The target is acyl carrier protein from Streptococcus; the sequence shown may be one domain of it.

Target sequence: MTRQAIFEKVVAIAAEYLEEGVVLTEESSVQDGFADSVQLMEFIISLEDAFGIEISDDAVDQFSNLGSVVDYIEANIS

Starting binder, a nanobody numbered sequentially from its first residue: QVQLVETGGGLVQPGGSLRLSCTASGFTGRIRIGTWYRQAPGKQRELVAVIITIFGAENYTDSVRGRFTISRDNTKNMVYLQMNSLKPEDTAVYYCNVNSRKSWGQGTQVTVSS

Predicted complex (target, then binder):
């Protein structure tokens, strides 16, 4: 998958957990962008399911923005 | 296909304690969200406790706060509910869930009666 394709898929997944009208970019915050920790973890679970990867706890803790999520996925997709 | 099995229920006197266990089978990967619900006869299922495992964050419904403790063991795919200072109003069938899956087990009956 191209990086742009990964980003578009990540955005589509994230949008399911966010209010309408939220515009998502690579700079959009992960740690502060969700209503609560349950929603953040549901997002992480959805990413793992969609890309067929396992995201380590350390990686989740280090995600700052959607760009960092995309970078991680790109590096871990087979 | 996640299958959930709740165990550890029983009959206890007011003030007693029970430890519920939730075993998830057919499940690979991490438990990131562990949840306990309960349902009394004729009532809707209500949330009791939730744990977010990476942050160790726990939250409880007000009626059980300070008496119940949720925990998990990811190496055994298990979630637990330690219930202390039990009251008759805690009488219900208790159900667990992991990672917000839509599957439900049969539950485990907890009865608190003098």
């Amino acid at each position: 998958m191209t990086r742009q394709a990964i980003f578009e898929k990540v955005v589509a997944i994230a949008a399911e957990y966010l209010e309408e009208g939220v515009v998502l970019t690579e700079e959009s915050s992960v740690q502060d962008g969700f209503a609560d920790s349950v929603q953040l973890m549901e997002f992480i679970i959805s990413l793992e399911d969609a890309f067929g990867i396992e995201i380590s706890d350390d990686a989740v803790d280090q995600f700052s923005n959607l760009g960092s999520v995309v970078d991680y996925i790109e590096a871990n997709i087979s | 296909q996640v299958q959930l099995v709740e165990t550890g229920g029983g009959l206890v006197q007011p003030g007693g304690s029970l430890r519920l266990s939730c075993t998830a089978s057919g499940f690979t990967g991490r438990i990131r969200i562990g949840t306990w619900y309960r349902q009394a006869p004729g009532k809707q299922r209500e949330l009791v406790a939730v744990i977010i495992t990476i942050f160790g964050a726990e939250n409880y419904t007000d009626s059980v706060r300070g008496r119940f403790t949720i925990s998990r063991d990811n190496t055994k795919n298990m979630v637990y509910l330690q219930m202390n200072s039990l009251k008759p109003e805690d009488t219900a069938v208790y159900y667990c869930n992991v990672n917000s899956r839509k599957s439900w087990g049969q539950g485990t009956q907890v009865t608190v009666s003098s």

All structures here are computed models, and every effect on binding is a computational call, drawn from how a structure prediction model scored the interface, not a measurement.

## Variant 1: S100L

The first edit replaced Ser100, in CDR3 of the binder, with leucine. In the starting design Ser100 hydrogen-bonded to the target's Glu42 and packed against it.

Applied to this binder, S100L is predicted to be detrimental to binding the target, so the starting design remained the running best. The model could not place Leu100 with confidence. A likely reason is polarity: leucine's side chain cannot hydrogen-bond, so it has little to offer a charged glutamate in place of what serine gave.

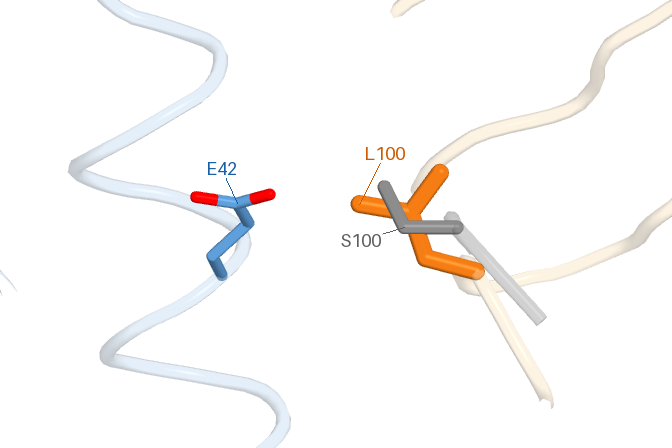
S100L in close-up beside target residue Glu42, with the old side chain in gray, the new one in orange and the target's residues in blue. Each close-up shows one of several predicted models, with close polar atoms joined by dashes; the text follows the consensus of the predictions, so the two can differ.

## Variant 2: R30H

Arg30 sits in CDR1 of the binder. In the running best it formed salt bridges with the target's Glu54 and Asp57, and also packed on Asp57. This edit put histidine there.

Status of R30H: computed affinity diminished versus the running best, and arginine stayed. No reliable position emerged for His30. Histidine is mostly uncharged at neutral pH, so it probably answers the two acidic target residues less well than arginine, which is always positively charged.

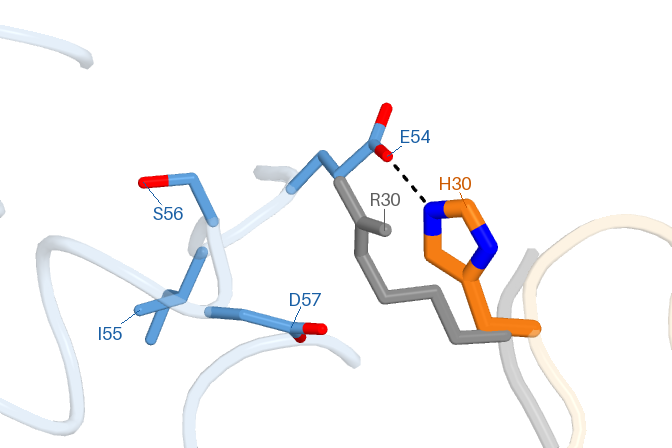
R30H in close-up, with target residues Glu54, Ile55, Ser56 and Asp57.

## Variant 3: V50P/I52P

Two CDR2 residues of the binder became proline together. Val50 had made only marginal contact with the target's Val38. Ile52 did more, packing on the target's Ser37, Val38 and Met41.

With V50P/I52P, the binder is predicted to bind the target less tightly, and neither proline was kept. Both new residues were left without a trustworthy placement. Proline's small, rigid ring probably covers the target's nonpolar Val38 and Met41 less well than isoleucine does, though the pair was tested only together and the blame cannot be divided.

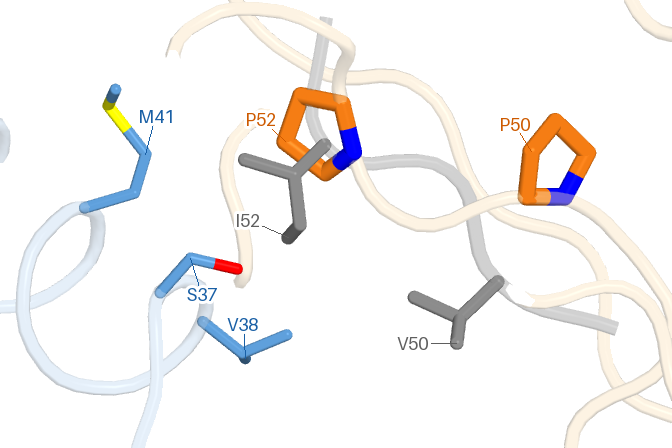
V50P and I52P in close-up, with target residues Ser37, Val38 and Met41.

## Variant 4: R30K

This variant returned to Arg30 of the binder, with its salt bridges to the target's Glu54 and Asp57, and replaced it with lysine.

Predicted binding was flat versus the running best, which therefore stayed as it was, with Arg30. Lys30 kept the salt bridge with Asp57 but not the one with Glu54. The preserved positive charge is the likely reason that so little changed.

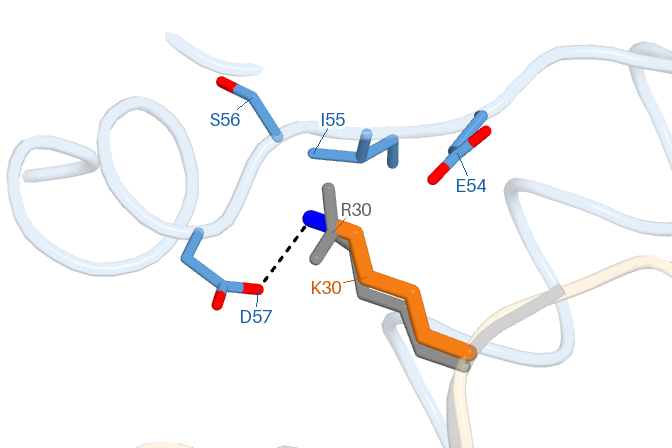
R30K in close-up, with target residues Glu54, Ile55, Ser56 and Asp57.

## Variant 5: I54F

Ile54, in CDR2 of the binder, packed on the target's Met41, Asp57 and Val60. The edit exchanged it for phenylalanine, which is also nonpolar but larger and aromatic.

Applied to this binder, I54F is predicted to be detrimental to binding the target, and isoleucine was retained. The model gave no dependable position for Phe54. Since both side chains are nonpolar, size is the more likely problem: the space that suits isoleucine may not admit a bulkier ring.

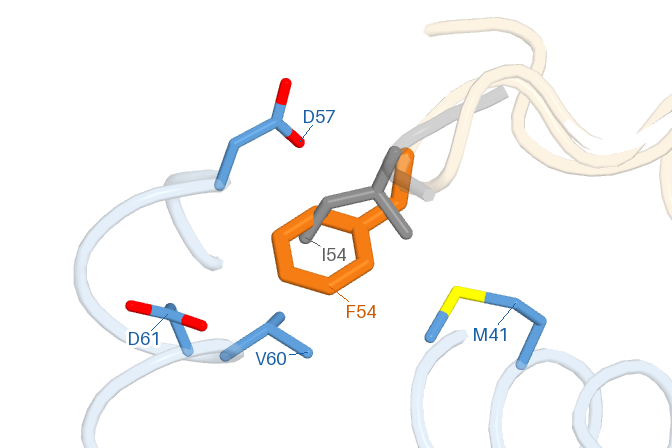
I54F in close-up, with target residues Met41, Asp57, Val60 and Asp61.

## Variant 6: R32K/T53S

Arg32, in CDR1 of the binder, was among its busiest residues. It packed on the target's Met41, Ile44 and Ile45, formed salt bridges with Glu48 and Asp57, and hydrogen-bonded through its side chain to the backbone of Ile55. Thr53, in CDR2, had no steady contact with the target. The edits made them lysine and serine.

Status of R32K/T53S: predicted affinity improved over the running best. Both edits were carried forward. Lys32 reproduced every contact of Arg32, and Ser53 gained a hydrogen bond to the target's Asp57. Elsewhere, Arg30 lost its contacts with Asp57, and Phe55 stopped packing on Met41. Serine's polar side chain suits an acidic neighbor, which may have helped, but the two edits were never separated.

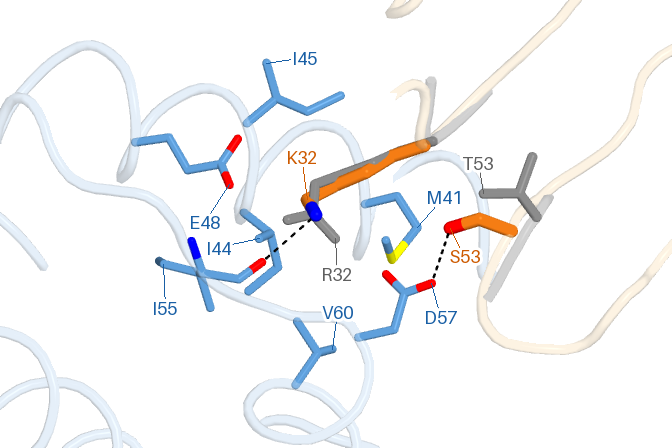
R32K and T53S in close-up, with target residues Met41, Ile44, Ile45, Glu48, Ile55, Asp57 and Val60.

## Variant 7: R30Y/K32A/I33V

Three neighbors in CDR1 of the binder changed at once. Arg30 now held a salt bridge with the target's Glu54 only. Lys32 had the full set of contacts just described, and Ile33 packed on the target's Met41 and Ile45. They became tyrosine, alanine and valine.

With these three edits, the binder is predicted to bind the target far less tightly, and none was adopted. None of the new side chains could be positioned with confidence. Two positive charges vanished from a stretch facing acidic target residues, a plausible cause of the large drop, although the variant cannot say how much each edit cost.

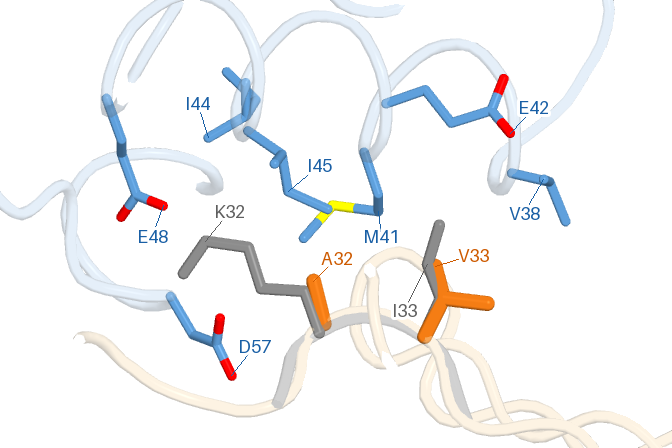
K32A and I33V, with the variant laid onto the earlier design's pose, near target residues Val38, Met41, Glu42, Ile44, Ile45, Glu48 and Asp57.

## Variant 8: I33L

Here Ile33 of the binder, packed on the target's Met41 and Ile45, was changed alone, to leucine.

Predicted binding was flat versus the running best, and Ile33 stayed for the time being. Leu33 packed on the target's Val38 instead. Around it, Lys32 gained packing on Glu48 and Ile52 gained packing on Met41, while Arg30 lost its salt bridge with Glu54 and Lys32 lost its own with Asp57. Isoleucine and leucine are equally large and similarly nonpolar, which fits a result with no clear change.

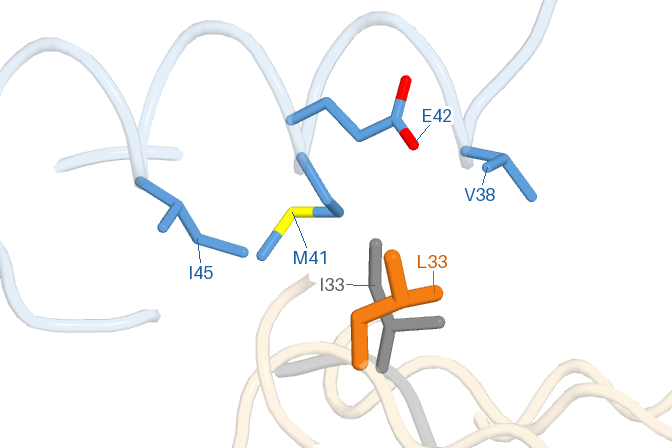
I33L in close-up, with target residues Val38, Met41, Glu42 and Ile45.

## Variant 9: G29R

Gly29, in CDR1 of the binder, has no side chain beyond a hydrogen and had no steady contact with the target. The edit placed an arginine there.

Applied to this binder, G29R is predicted to be beneficial for binding the target, and Arg29 joined the running best. Its side chain hydrogen-bonded to the backbone of the target's Glu48 and Ile53, packed on Glu48 and formed a salt bridge with Asp49. Arg30 lost its salt bridge with Glu54. As the only edit, G29R can take the credit, and the likely reason is a positive charge added beside acidic target residues.

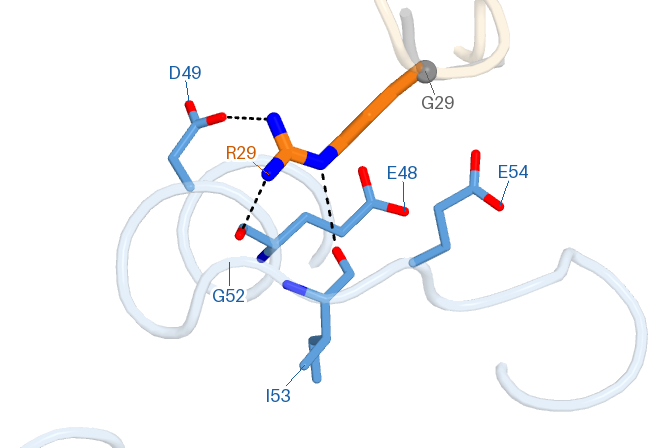
G29R in close-up, with target residues Glu48, Asp49, Gly52, Ile53 and Glu54.

## Variant 10: R30K/R101Q

Arg30 of the binder now made only slight contact with the target's Glu54. Arg101, in CDR3, formed a salt bridge with the target's Asp49. The edits turned them into lysine and glutamine.

Status of R30K/R101Q: predicted affinity retained from the running best, which kept both arginines. Neither new residue had a steady contact with the target, and Ser100 lost its packing on Glu42. Glutamine carries no charge, so the salt bridge was gone. Arg29 also pairs with Asp49, and that may have softened the loss.

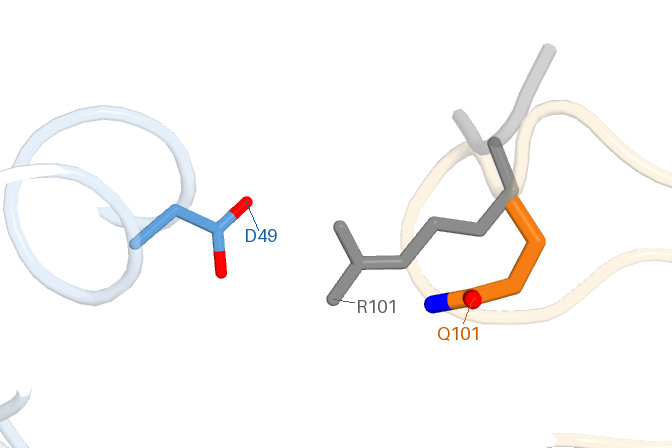
R101Q in close-up, with target residue Asp49.

## Variant 11: S53N/S100R

Two serines of the binder changed together. Ser53, in CDR2, hydrogen-bonded to the target's Asp57. Ser100, in CDR3, hydrogen-bonded to Glu42 and packed on it. They became asparagine and arginine.

With S53N/S100R, the binder is predicted to bind the target much less tightly, and both serines remained. Neither replacement settled into a dependable position. Both are larger than serine, which may matter where the fit is close. Charge alone would not have forecast this, since arginine and Glu42 are oppositely charged, and the contacts do not show which edit did the harm.

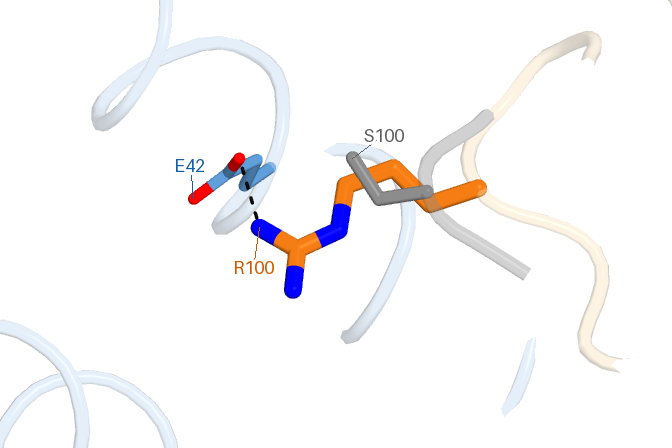
S100R in close-up, with target residue Glu42.

## Variant 12: S100L

S100L was tried again, now in a binder that also carried Arg29, Lys32 and Ser53. Ser100 still hydrogen-bonded to the target's Glu42 and packed on it.

Predicted binding was down versus the running best, so serine stayed. This time Leu100 had a clear position, packed on Glu42, but the hydrogen bond was gone. Arg30 gained a hydrogen bond from its backbone to Glu54, and Lys32 gained packing on Glu48 while losing its salt bridge with Asp57. The loss of a polar partner for Glu42 remains the likeliest reason.

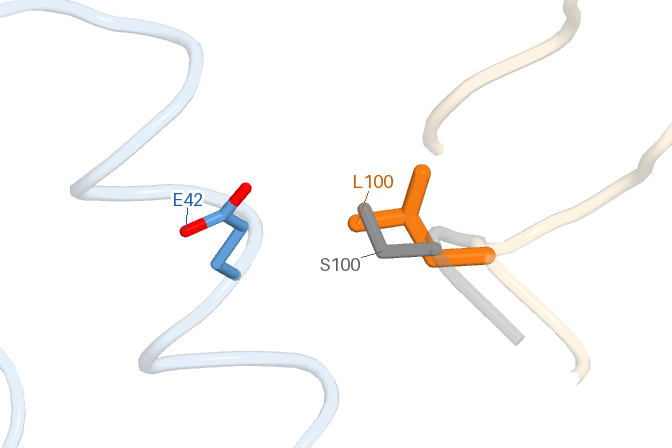
S100L in close-up, in the later design, with target residue Glu42.

## Variant 13: I33L/F55W/S100L

This variant combined three edits to the binder. Ile33 packed on the target's Met41 and Ile45, and Ser100 held its two contacts with Glu42. Phe55, in CDR2, no longer had a steady contact with the target. They became leucine, leucine and tryptophan, respectively at 33, 100 and 55.

Applied to this binder, I33L/F55W/S100L is predicted to be beneficial for binding the target, and all three edits were carried forward. Trp55 packed on the target's Ser37, Leu40 and Val60 and hydrogen-bonded to Asp61. Leu33 packed on Ile45, and Leu100 on Glu42 and Ile45. Arg29 gained a salt bridge with Glu48 and packing on Glu54 but lost its hydrogen bond to the backbone of Glu48. Arg30 gained a backbone hydrogen bond to Glu54, and Lys32 lost its salt bridge with Asp57.

Alone, S100L had been predicted to weaken binding and I33L to leave it level, so Trp55, large, aromatic and able to hydrogen-bond, is the likeliest contributor. It was never tested by itself, however, and the three may work only together.

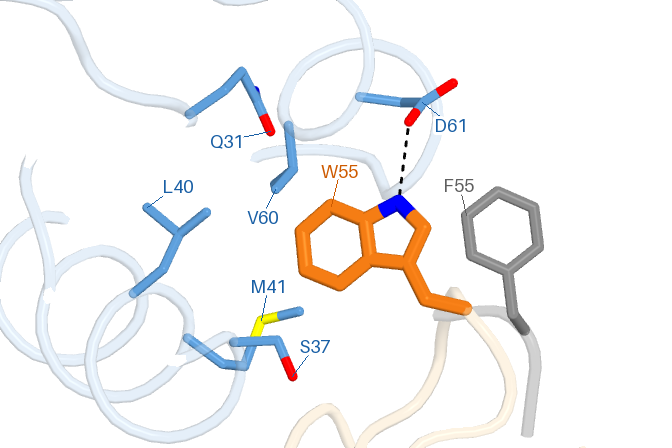
F55W in close-up, with target residues Gln31, Ser37, Leu40, Met41, Val60 and Asp61.

## Variant 14: L33W/S53R/R101N

Three binder residues, one from each CDR, were edited. Leu33 packed on the target's Ile45, Ser53 hydrogen-bonded to Asp57, and Arg101 formed a salt bridge with Asp49. Their replacements were tryptophan, arginine and asparagine.

Status of L33W/S53R/R101N: predicted affinity greatly diminished versus the running best, which was left unchanged. The model was unsure where any of the three new side chains belonged. Two small or medium residues had become bulky and one charge had been removed. Any of these could have contributed, and the variant does not separate them.

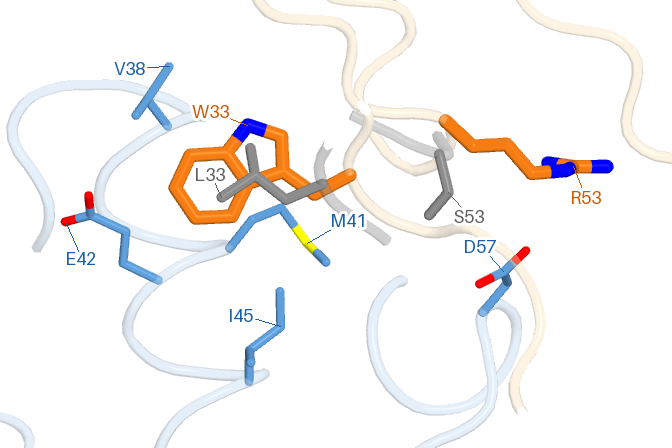
L33W and S53R in close-up, with target residues Val38, Met41, Glu42, Ile45 and Asp57.

## Variant 15: I52L

Ile52, in CDR2 of the binder, packed on the target's Ser37, Val38 and Met41. The edit made it leucine.

With I52L, the binder is predicted to bind the target more tightly, and Leu52 entered the running best. It packed on the same three target residues as before. The contacts therefore do not explain the gain. Leucine has the same size and nonpolar character as isoleucine but a different shape, and a slightly better fit is only a possibility.

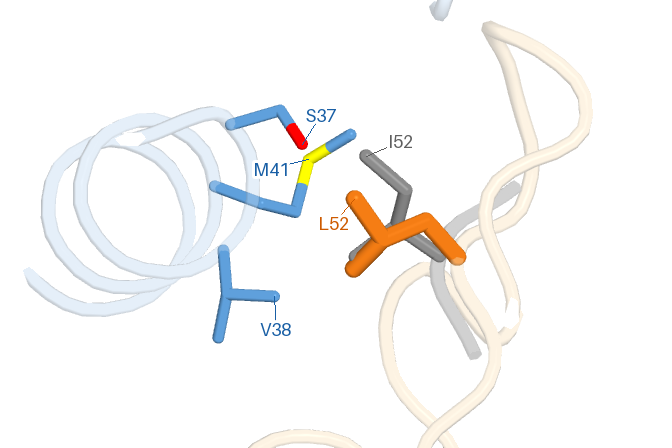
I52L in close-up, with target residues Ser37, Val38 and Met41.

## Variant 16: R101Y

Arg101 of the binder, in its salt bridge with the target's Asp49, was edited again, this time alone and to tyrosine.

Predicted binding was far down versus the running best, and arginine was kept. Tyr101 found no steady contact with the target, and Arg29 lost its packing on Glu54. The missing charge is part of the likely story but perhaps not all of it, because uncharged glutamine at this position, alongside R30K, had left the prediction level. Tyrosine's bulky ring may be an added burden.

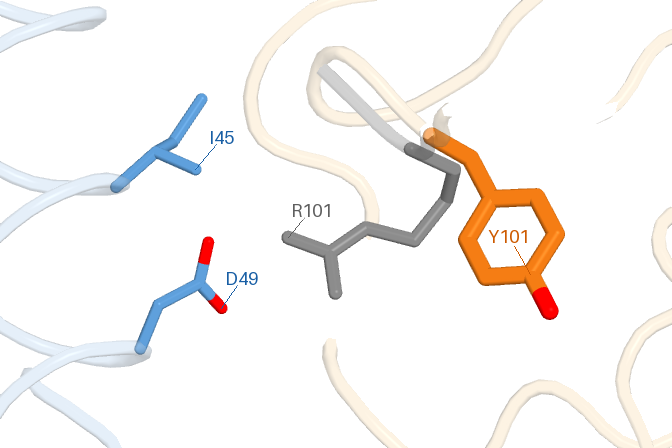
R101Y in close-up, with target residues Ile45 and Asp49.

## Variant 17: L52V/N99R

Leu52 of the binder packed on the target's Ser37, Val38 and Met41, and Asn99, in CDR3, packed on Ile45. They became valine and arginine.

Applied to this binder, L52V/N99R is predicted to be strongly detrimental to binding the target, and neither edit was kept. Val52 still packed on Val38 and Met41 but no longer on Ser37, as might be expected of a smaller side chain. Arg99 formed a salt bridge with Asp49, while Arg101 lost its own with that same residue. Trp55 lost its packing on Met41 and Val60. Arg29 gained packing on Glu48, and Leu33 on Val38. The new salt bridge thus brought no net gain in charge pairing with Asp49, but the two edits' shares of the loss remain unknown.

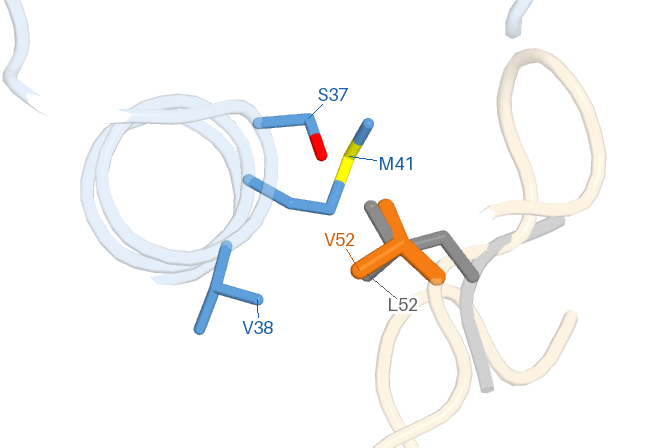
L52V in close-up, with target residues Ser37, Val38 and Met41.

## Variant 18: K32P/L33W

Lys32 of the binder packed on the target's Met41, Ile44, Ile45 and Glu48, formed a salt bridge with Glu48, and hydrogen-bonded through its side chain to the backbone of Ile55. Leu33, next to it, packed on Ile45. The edits introduced proline and tryptophan.

Status of K32P/L33W: predicted affinity sharply diminished versus the running best, so Lys32 and Leu33 stayed. Neither new residue had a convincing position. Proline has no charge to pair with Glu48, a likely part of the cost, though the bulk of Trp33 could also have contributed.

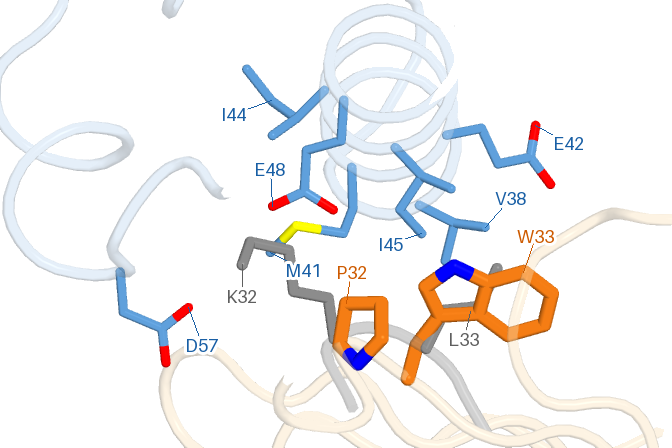
K32P and L33W, with the variant laid onto the earlier design's pose, near target residues Val38, Met41, Glu42, Ile44, Ile45, Glu48 and Asp57.

## Variant 19: R29W/K32V/N99V

Three more binder residues were changed together. Arg29 formed salt bridges with the target's Glu48 and Asp49 and packed on Glu54. Lys32 had the contacts listed for the previous variant, and Asn99 packed on Ile45. They became tryptophan, valine and valine.

With R29W/K32V/N99V, the binder is predicted to bind the target much less tightly, and none of the edits was adopted. All three new side chains lacked a confident placement. The loss of two positive charges that had faced acidic target residues is the likeliest reason, with the share of N99V unknown.

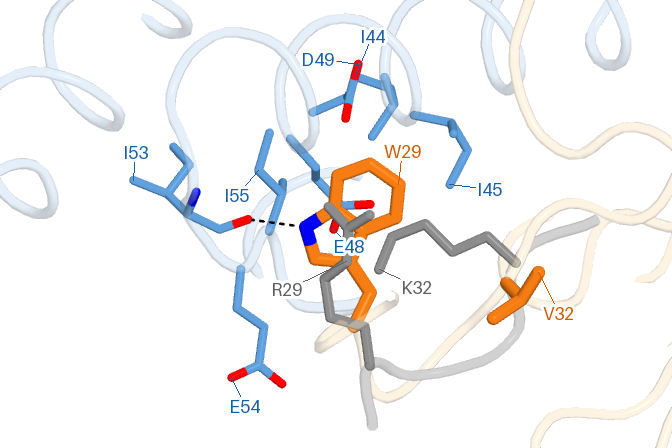
K32V and R29W in close-up, with target residues Ile44, Ile45, Glu48, Asp49, Ile53, Glu54 and Ile55.

## The final design

The overall best was the variant that added I52L. Relative to the start it carries G29R, R32K, I33L, I52L, T53S, F55W and S100L, and it is predicted to bind far better than the starting design, through an interface modelled with confidence.

Final binder sequence: QVQLVETGGGLVQPGGSLRLSCTASGFTRRIKLGTWYRQAPGKQRELVAVILSIWGAENYTDSVRGRFTISRDNTKNMVYLQMNSLKPEDTAVYYCNVNLRKSWGQGTQVTVSS

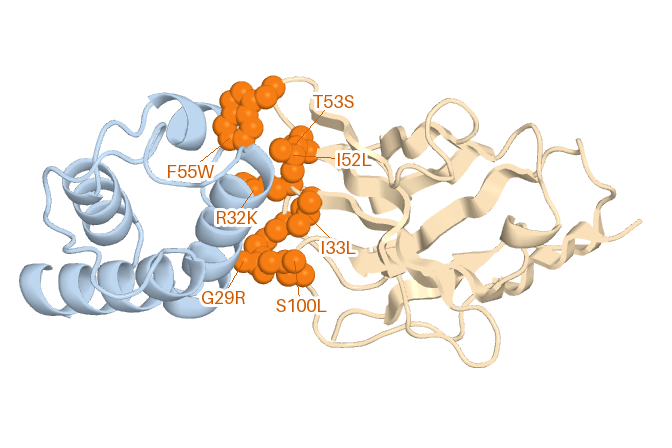
The whole final complex, with the target in pale blue, the binder in pale orange, and the side chains that differ from the start as orange spheres.

## What this target wants from a binder

The predictions favor a binder that sets positive charge against the target's acidic residues and nonpolar side chains against the surface around Val38, Met41 and Ile45.

For charge, position 29 has the clearest support: arginine there helped on its own. Position 32 favors a long, positively charged side chain that can also pack. Arginine and lysine made the same contacts, while alanine, proline and valine appeared only in combinations with large predicted losses. Position 30 accepts arginine or lysine, but histidine was predicted to be worse. At 101, arginine is the safer choice. Glutamine was tolerated alongside R30K, tyrosine alone was strongly unfavorable, and asparagine was tried only within a losing group.

For nonpolar contact, position 52 favors leucine over isoleucine, while proline and valine fell in losing pairs. Position 54 favors isoleucine over the larger phenylalanine. Position 33 takes isoleucine or leucine, and both variants with tryptophan there did much worse, though never with that edit alone. Tryptophan does look promising at 55, where it arrived as part of a successful trio.

Small and polar residues matter too. Serine at 53 can hydrogen-bond to Asp57, and the larger asparagine and arginine appeared only in losing combinations. Asparagine at 99 packs on Ile45, and its replacements, arginine and valine, were likewise tested only in losing company. Position 100 carries a caution: leucine was predicted to weaken binding twice when introduced alone, yet it belongs to the final design, having entered with I33L and F55W. An edit's predicted value can depend on its neighbors.

What the predictions advise against, then, is removing positive charge near Glu48 and Asp49, and adding bulk at 33 or 54 without testing it alone.